# Designing an antibody Fv against a Hyphomicrobiales carrier domain-containing protein

The binder covers a surface of helices and neighboring loops, where a hydrophobic patch lies beside charged side chains. This surface belongs to the target, a carrier domain-containing protein from Hyphomicrobiales. Nothing here is measured in the laboratory: a model predicts every structure and every effect on binding.

Target sequence: MGDLNADEAVLVKRLVEIIATEGLVHPQRLDPGASLEADLGLSLDDLTLIGNAVEREFDCDMVPDDEMEACRSVRQLVDLIVGRIAAKSASEPSQGGGFGKPPG

Starting Fv: VH: QVQLQQSGPRLVRPSQTLSLTCAISGDSISSSGVDWSWIRQSPSRGLEWLGRTYYQSRWLNEYAVSVKSRITVNPDTSRNQFTLQLNSVTPEDTALYYCARFIDDGGAEGFDYWGQGTLVTVSS VL: QSALTQPASVSGSPGQSITISCTGTSSDIGKYNSVTWYQQHPDKAPKVLLYYVNNRASGVSSRFSGSKSGNTASLTISGLQAEDQADYHCSSAEGFYKWVFGGGTKLTVL

The predicted pose of the binder on its target:
Amino acid sequence: MGDLNADEAVLVKRLVEIIATEGLVHPQRLDPGASLEADLGLSLDDLTLIGNAVEREFDCDMVPDDEMEACRSVRQLVDLIVGRIAAKSASEPSQGGGFGKPPG
Amino acid sequence: QVQLQQSGPRLVRPSQTLSLTCAISGDSISSSGVDWSWIRQSPSRGLEWLGRTYYQSRWLNEYAVSVKSRITVNPDTSRNQFTLQLNSVTPEDTALYYCARFIDDGGAEGFDYWGQGTLVTVSS
Amino acid sequence: QSALTQPASVSGSPGQSITISCTGTSSDIGKYNSVTWYQQHPDKAPKVLLYYVNNRASGVSSRFSGSKSGNTASLTISGLQAEDQADYHCSSAEGFYKWVFGGGTKLTVL
């Protein structure tokens, strides 16, 4: 079981920005409970673009299309992506210090 | 129909752990678009959300800052239930405890099903 | 997390209309449309009345309506009936995973 923390609040803010940019949706319309399709008009193609931008920015595996398609609200999409990013961080090998800084 | 049935002791001594169970019927604990929360109610604080558990690729939790150091919410998929554990209780934890389902399916939003409530007294 | 401010009590006579206010900040009610009203009768769990400011939950009478302006949400009950006597709670999102509640308002039908 994992807990969200203050770093995840920053992550959620960044994910909202990505959704707004890739989905061409004004950020104030991204209420957590807003329906991706009915309220925001996001298509499956838009969700693919969002997924690609997330993969690029966070260097994580792309979320499977069927899981993305099952999301109906902004909160569900954010939860799915946060879970994916958290899973990658937990599975990274041998990370005792800062990334890109070799010992010695 | 979704029903939430609570069980657990009503009297807990200070410094001990408060443990409650919520059994779910009419829905699956792993359902998408919902989460499973504990909420408590007291005359001095009104309603207070404590934490949730939900499934998104894996089991995840969020907890209220006020109890984060002491709370655990655990799913049990085999029994279709979830539990609250609140450690190191004090008399300020005396309250009516509810489990509740939060729905967010892109159409409806809110705590739409609640357990019957368990009044827990923390008494020295 | 900030509490939302509700009046402690409100009263009205059968047939009248009353309004219950719920005042927050620009971080909750002022920012989000995820504003929910709950009705709670004595010894019962709360039940959803309105969500997203003014959408009625299934089975809720059209006598219940909601609105918001700025940092204040309002629940209006028209045509008061004896069974409307209850506690009323507002809530708002404060982020994607956090909820804040008002202190509750006791409605008395005289």

Numbering is sequential along each chain and follows no antibody scheme. At the start, the heavy chain's CDR-H2 loop meets target D79 and its CDR-H3 meets target R75, while the light chain reaches the target loop around P32 and the hydrophobic patch.

1. Heavy L60 in CDR-H2 grazes target G83, and light K98 in CDR-L3 has no stable contact. What follows from heavy L60→Q together with light K98→A? The variant ranks better and becomes the running best. Heavy Q60 lightly brushes target D79, V82, G83 and A86, while light A98 stays out of contact. Elsewhere, heavy S57 settles against target R84 and light Y32 against target D31. Glutamine may suit this partly polar surface, but neither change can be credited alone.

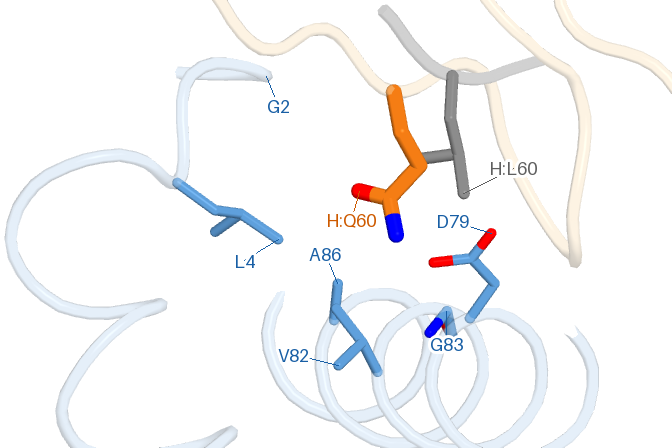
Heavy L60→Q is shown with the old side chain gray, the new one orange, and target residues including D79, V82, G83 and A86 blue. These views use one predicted model apiece and draw its polar contacts as dashes; some don't hold up in repeat predictions, and the text doesn't count them.

2. Light W99 in CDR-L3 just reaches target R75. How does light W99→Y fare? It ranks worse, so tryptophan stays. The tyrosine hydrogen-bonds to target R75 and light Y97 meets target V12, but light F96 loses its backbone hydrogen bond to target R75. The new bond may be a poor trade for the old one.

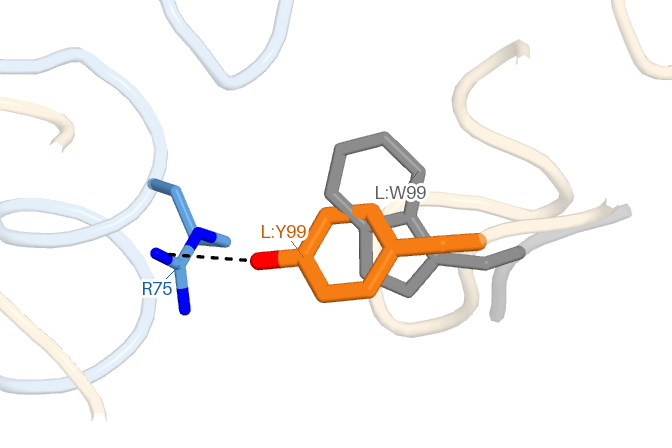
Light W99→Y is shown beside target R75.

3. Heavy F102 in CDR-H3 lies against target R75. What does heavy F102→Q do? By the model, this variant is less likely to bind, and it is dropped. It cannot be placed reliably on the target, so its contacts are unknown. An aromatic face plausibly supports arginine better than a flexible amide does.

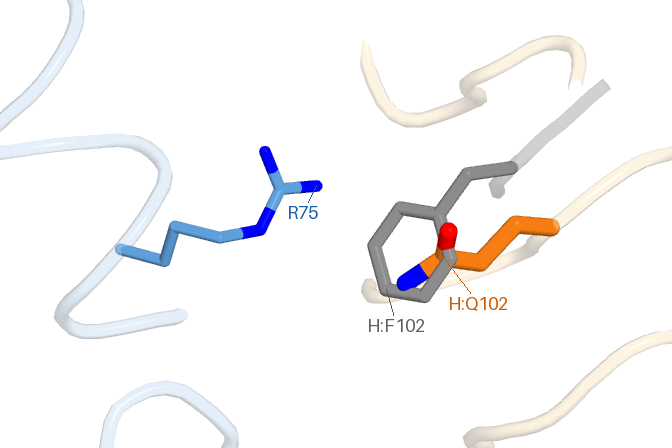
Heavy F102→Q is shown with target R75.

4. Heavy S57 in CDR-H2 rests against target R84. Where does heavy S57→I rank? It comes out about level with the running best, which keeps serine. Isoleucine touches target G83 as well as R84, but the added nonpolar contact appears to bring no net benefit.

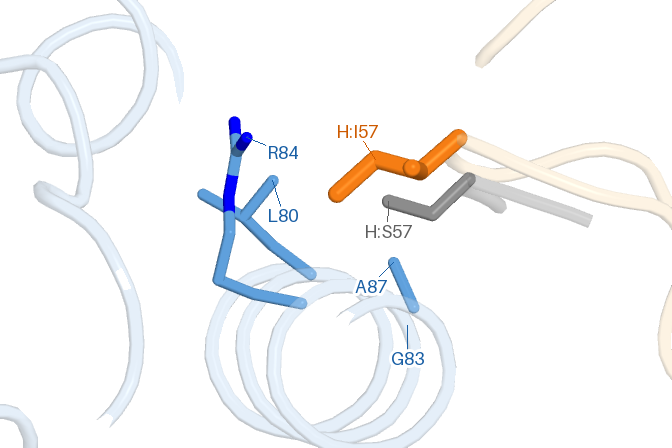
Heavy S57→I appears near target L80, G83, R84 and A87.

5. Heavy Q56 in CDR-H2 sits against target D79 and L80. What happens with heavy Q56→S? The design ranks better, and the change is carried forward. Serine hydrogen-bonds to the backbone of both target residues, suggesting that a short polar side chain fits more comfortably against this helix.

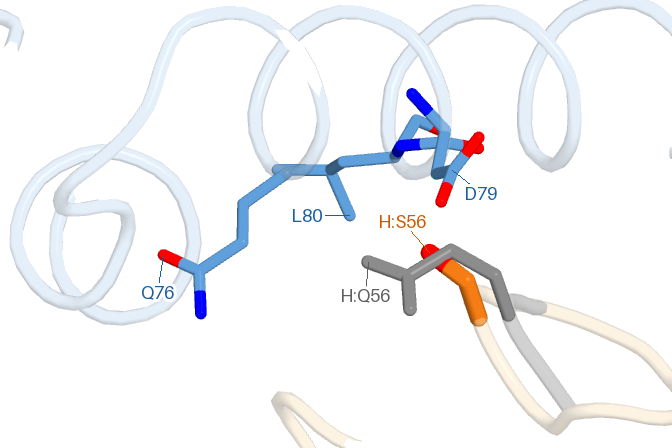
Heavy Q56→S is drawn with target Q76, D79 and L80.

6. Heavy G110 in CDR-H3 makes no lasting contact with the target. What comes of heavy G110→A? The model finds binding more likely, making this the running best. Alanine makes no lasting contact either. Heavy D104 gains contact with target Q76, heavy E62 nears the like-charged target D79, and contacts with target D31, G83 and A86 are lost. These mixed shifts do not explain the gain, though alanine may stiffen the loop.

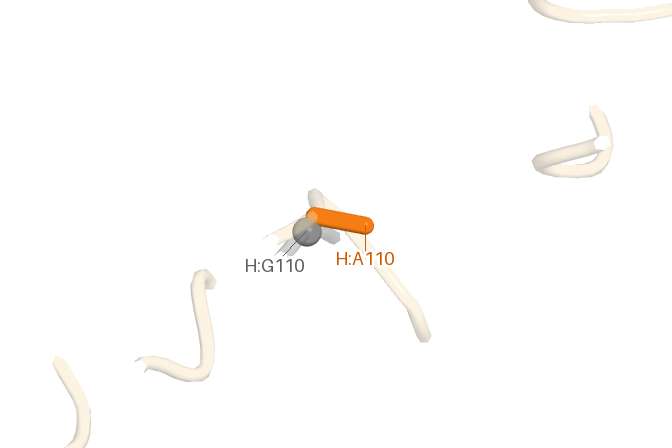
Heavy G110→A is shown with no target residue close enough to draw.

7. In CDR-L1, light N33 lies against target D31 and forms a backbone hydrogen bond with it, while light S34 skims target D31, P32, G33 and R75. How do light N33→Y and S34→K fare together? The variant ranks far worse, and both changes are discarded. No dependable bound arrangement emerges. The larger side chains may crowd the target loop, and lysine may repel target R75, but their effects cannot be separated.

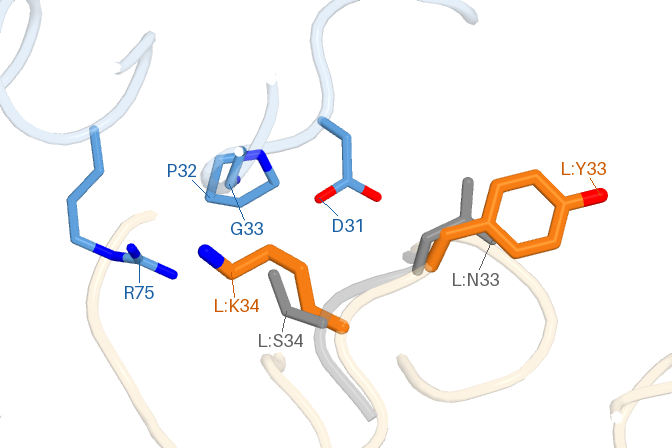
Light N33→Y and S34→K are laid onto the earlier design's pose, beside target D31, P32, G33 and R75.

8. Heavy R52 in CDR-H2 forms a salt bridge with target D79. Heavy D104 in CDR-H3 forms one with target R75 and hydrogen-bonds to target S73 and Q76. What results from heavy R52→L with D104→S? The pair ranks worse and is set aside. Leucine has no stable contact, while serine keeps the hydrogen bonds and still touches target R75. Losing the salt bridges probably outweighs the hydrogen bonds gained by heavy S56, though each change's share is unknown.

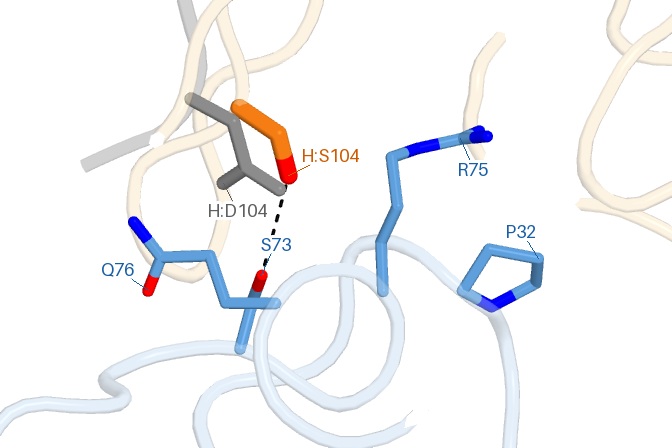
Heavy D104→S is shown with target P32, S73, R75 and Q76.

9. Light Y97 in CDR-L3 now leans on target E8. How does light Y97→T compare? The ranking hardly moves, and tyrosine is retained. Threonine only brushes target E8, while heavy Y54 and S56 gain hydrogen bonds to target D79 and L80, respectively. Either the ring contributes little or these gains offset its loss.

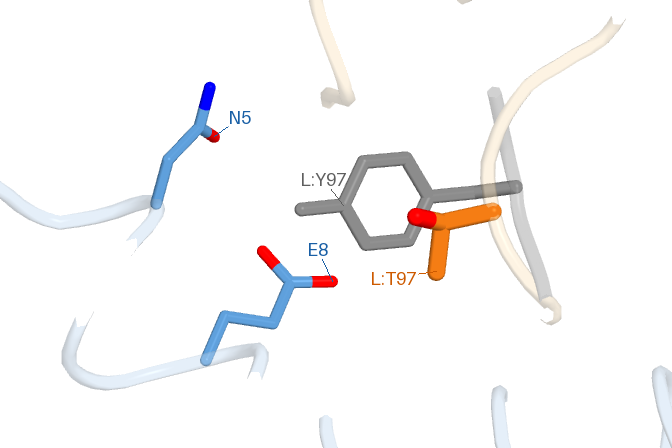
Light Y97→T appears beside target N5 and E8.

10. Light E94 in CDR-L3 has no regular partner on the target. What does light E94→D bring? Predicted binding is about the same, and the running best stands. Aspartate keeps the charge and also lacks a partner, which may be why little changes, although light Y32 regains contact with target D31.

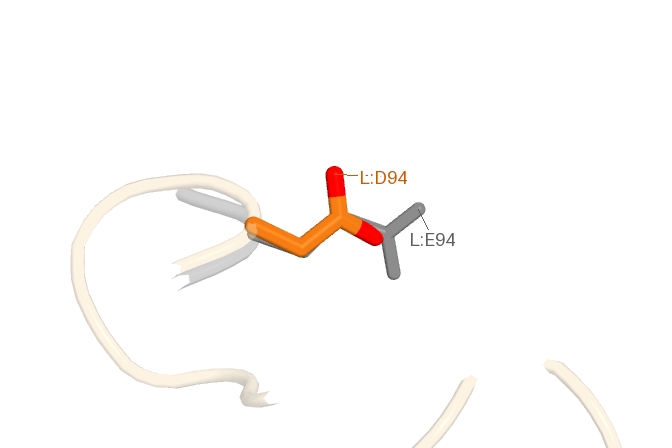
Light E94→D is shown with no target residue within drawing range.

11. Light F96 in CDR-L3 nestles among target V12, V16, D31, P32, V74, R75 and V78. What is the effect of light F96→H? Binding becomes less likely, by the model, so phenylalanine remains. The binder shifts, histidine lies against target A9 and K13 instead, and heavy K68 loses its salt bridge with target D3. The smaller, more polar ring probably suits the valine-rich pocket poorly.

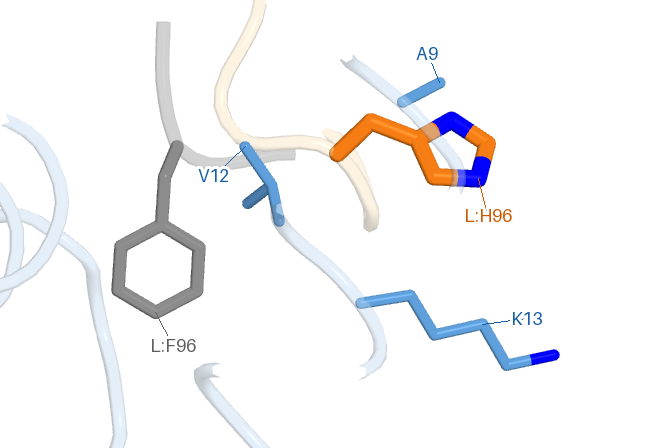
Light F96→H is drawn with target A9, V12 and K13, with the old binder laid onto the new pose.

12. Heavy R52 pairs with target D79, and light F96 fills the valine-rich pocket. Where does heavy R52→H combined with light F96→Y place? It ranks worse, and neither change is kept. In a shifted pose, histidine only grazes target R75 and offers no bridge to target D79. Tyrosine stays in the pocket and hydrogen-bonds to the backbone of target L30, but loses target V12 and D31. New salt bridges elsewhere apparently do not compensate, and either change could be responsible.

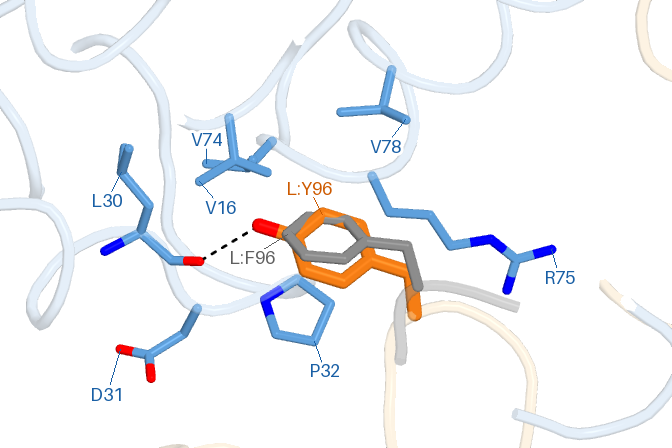
Light F96→Y is shown among target V16, L30, D31, P32, V74, R75 and V78.

13. Light N54 in CDR-L2 has no consistent target contact. What follows from light N54→S? The variant roughly ties with the running best and is not adopted. Some heavy-chain contacts rearrange, but serine also stays off the target, suggesting that this side chain matters little.

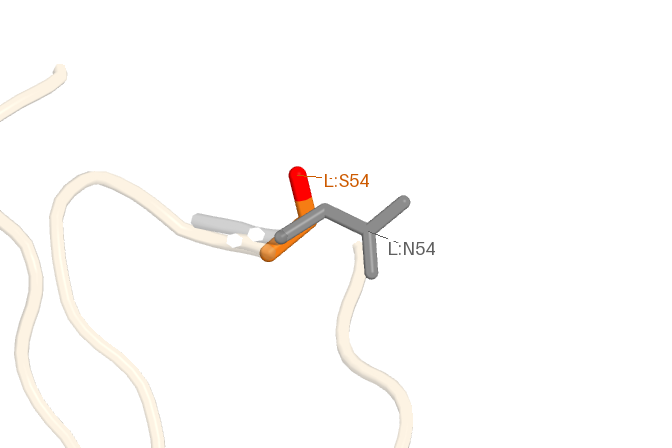
Light N54→S appears with no target residue near enough to include.

14. Heavy Y54 in CDR-H2 rests on target D79. How does heavy Y54→F turn out? It ranks about the same, so tyrosine stays. Phenylalanine keeps that contact while others are exchanged elsewhere, so the hydroxyl seems dispensable.

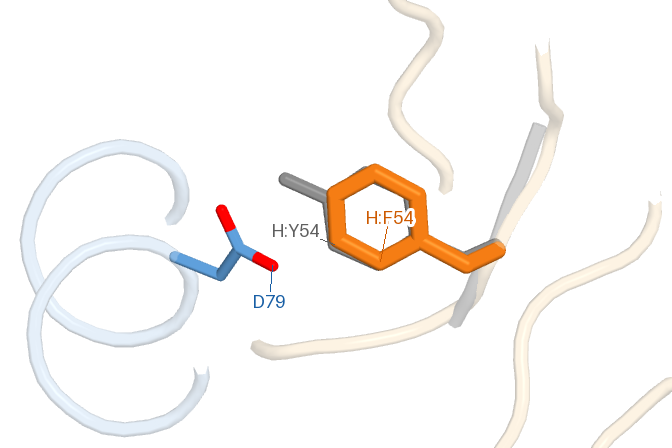
Heavy Y54→F is drawn beside target D79.

15. Heavy Q60 now sits against target G83. What happens with heavy Q60→H? The model rates this variant far less likely to bind, and glutamine is kept. Histidine only skims target D79, and the binder shifts. Heavy R52 loses its salt bridge with target D79 and approaches the like-charged target R75. This poorer charge arrangement may explain the drop, even though heavy D35 gains a bridge to target R75.

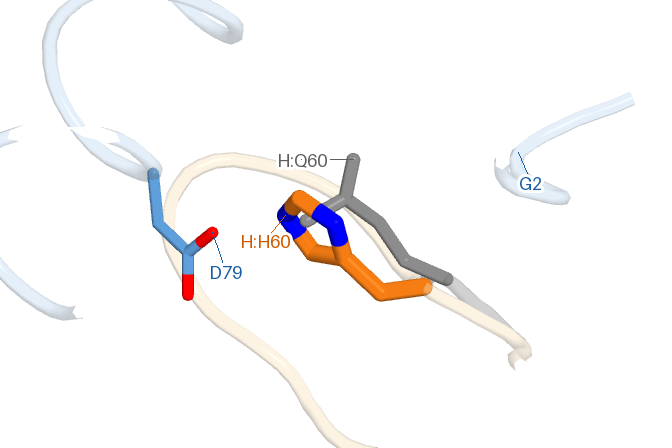
Heavy Q60→H is shown with target G2 and D79, with the old binder laid onto the new pose.

The overall best is variant 6, which carries heavy Q56→S, L60→Q and G110→A, plus light K98→A. It ranks far better than the start, and its predicted interface is moderately confident.

Final Fv: VH: QVQLQQSGPRLVRPSQTLSLTCAISGDSISSSGVDWSWIRQSPSRGLEWLGRTYYSSRWQNEYAVSVKSRITVNPDTSRNQFTLQLNSVTPEDTALYYCARFIDDGGAEAFDYWGQGTLVTVSS VL: QSALTQPASVSGSPGQSITISCTGTSSDIGKYNSVTWYQQHPDKAPKVLLYYVNNRASGVSSRFSGSKSGNTASLTISGLQAEDQADYHCSSAEGFYAWVFGGGTKLTVL

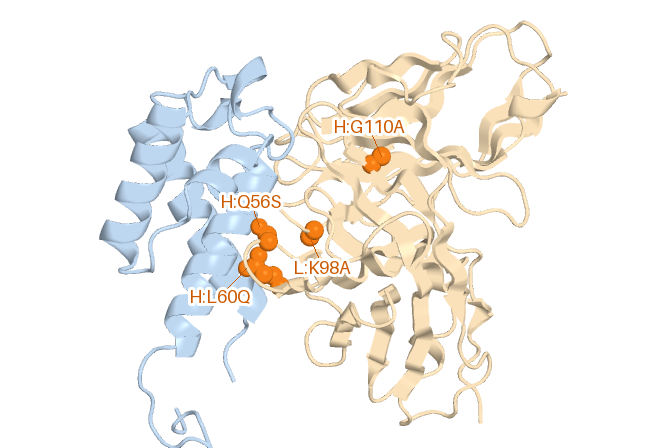
The whole final complex is shown with the target pale blue, the binder pale orange, and side chains that differ from the start as orange spheres.

Against this target, the predictions favor a hydrophobic anchor beside complementary charges. Phenylalanine at light 96 fills the valine-rich pocket, and arginine at heavy 52 pairs with target D79. Target R75 is met by acidic heavy D104 and E109 and aromatic heavy F102, with tryptophan preferred over tyrosine nearby at light 99.

Around this core, the predictions favor glutamine at heavy 60, alanine at heavy 110 and a small serine at heavy 56, although that serine's hydrogen bonds do not persist in the final model. They argue against making the anchor more polar, giving up the central salt bridges, placing histidine at heavy 60, or enlarging light 33 and 34 together.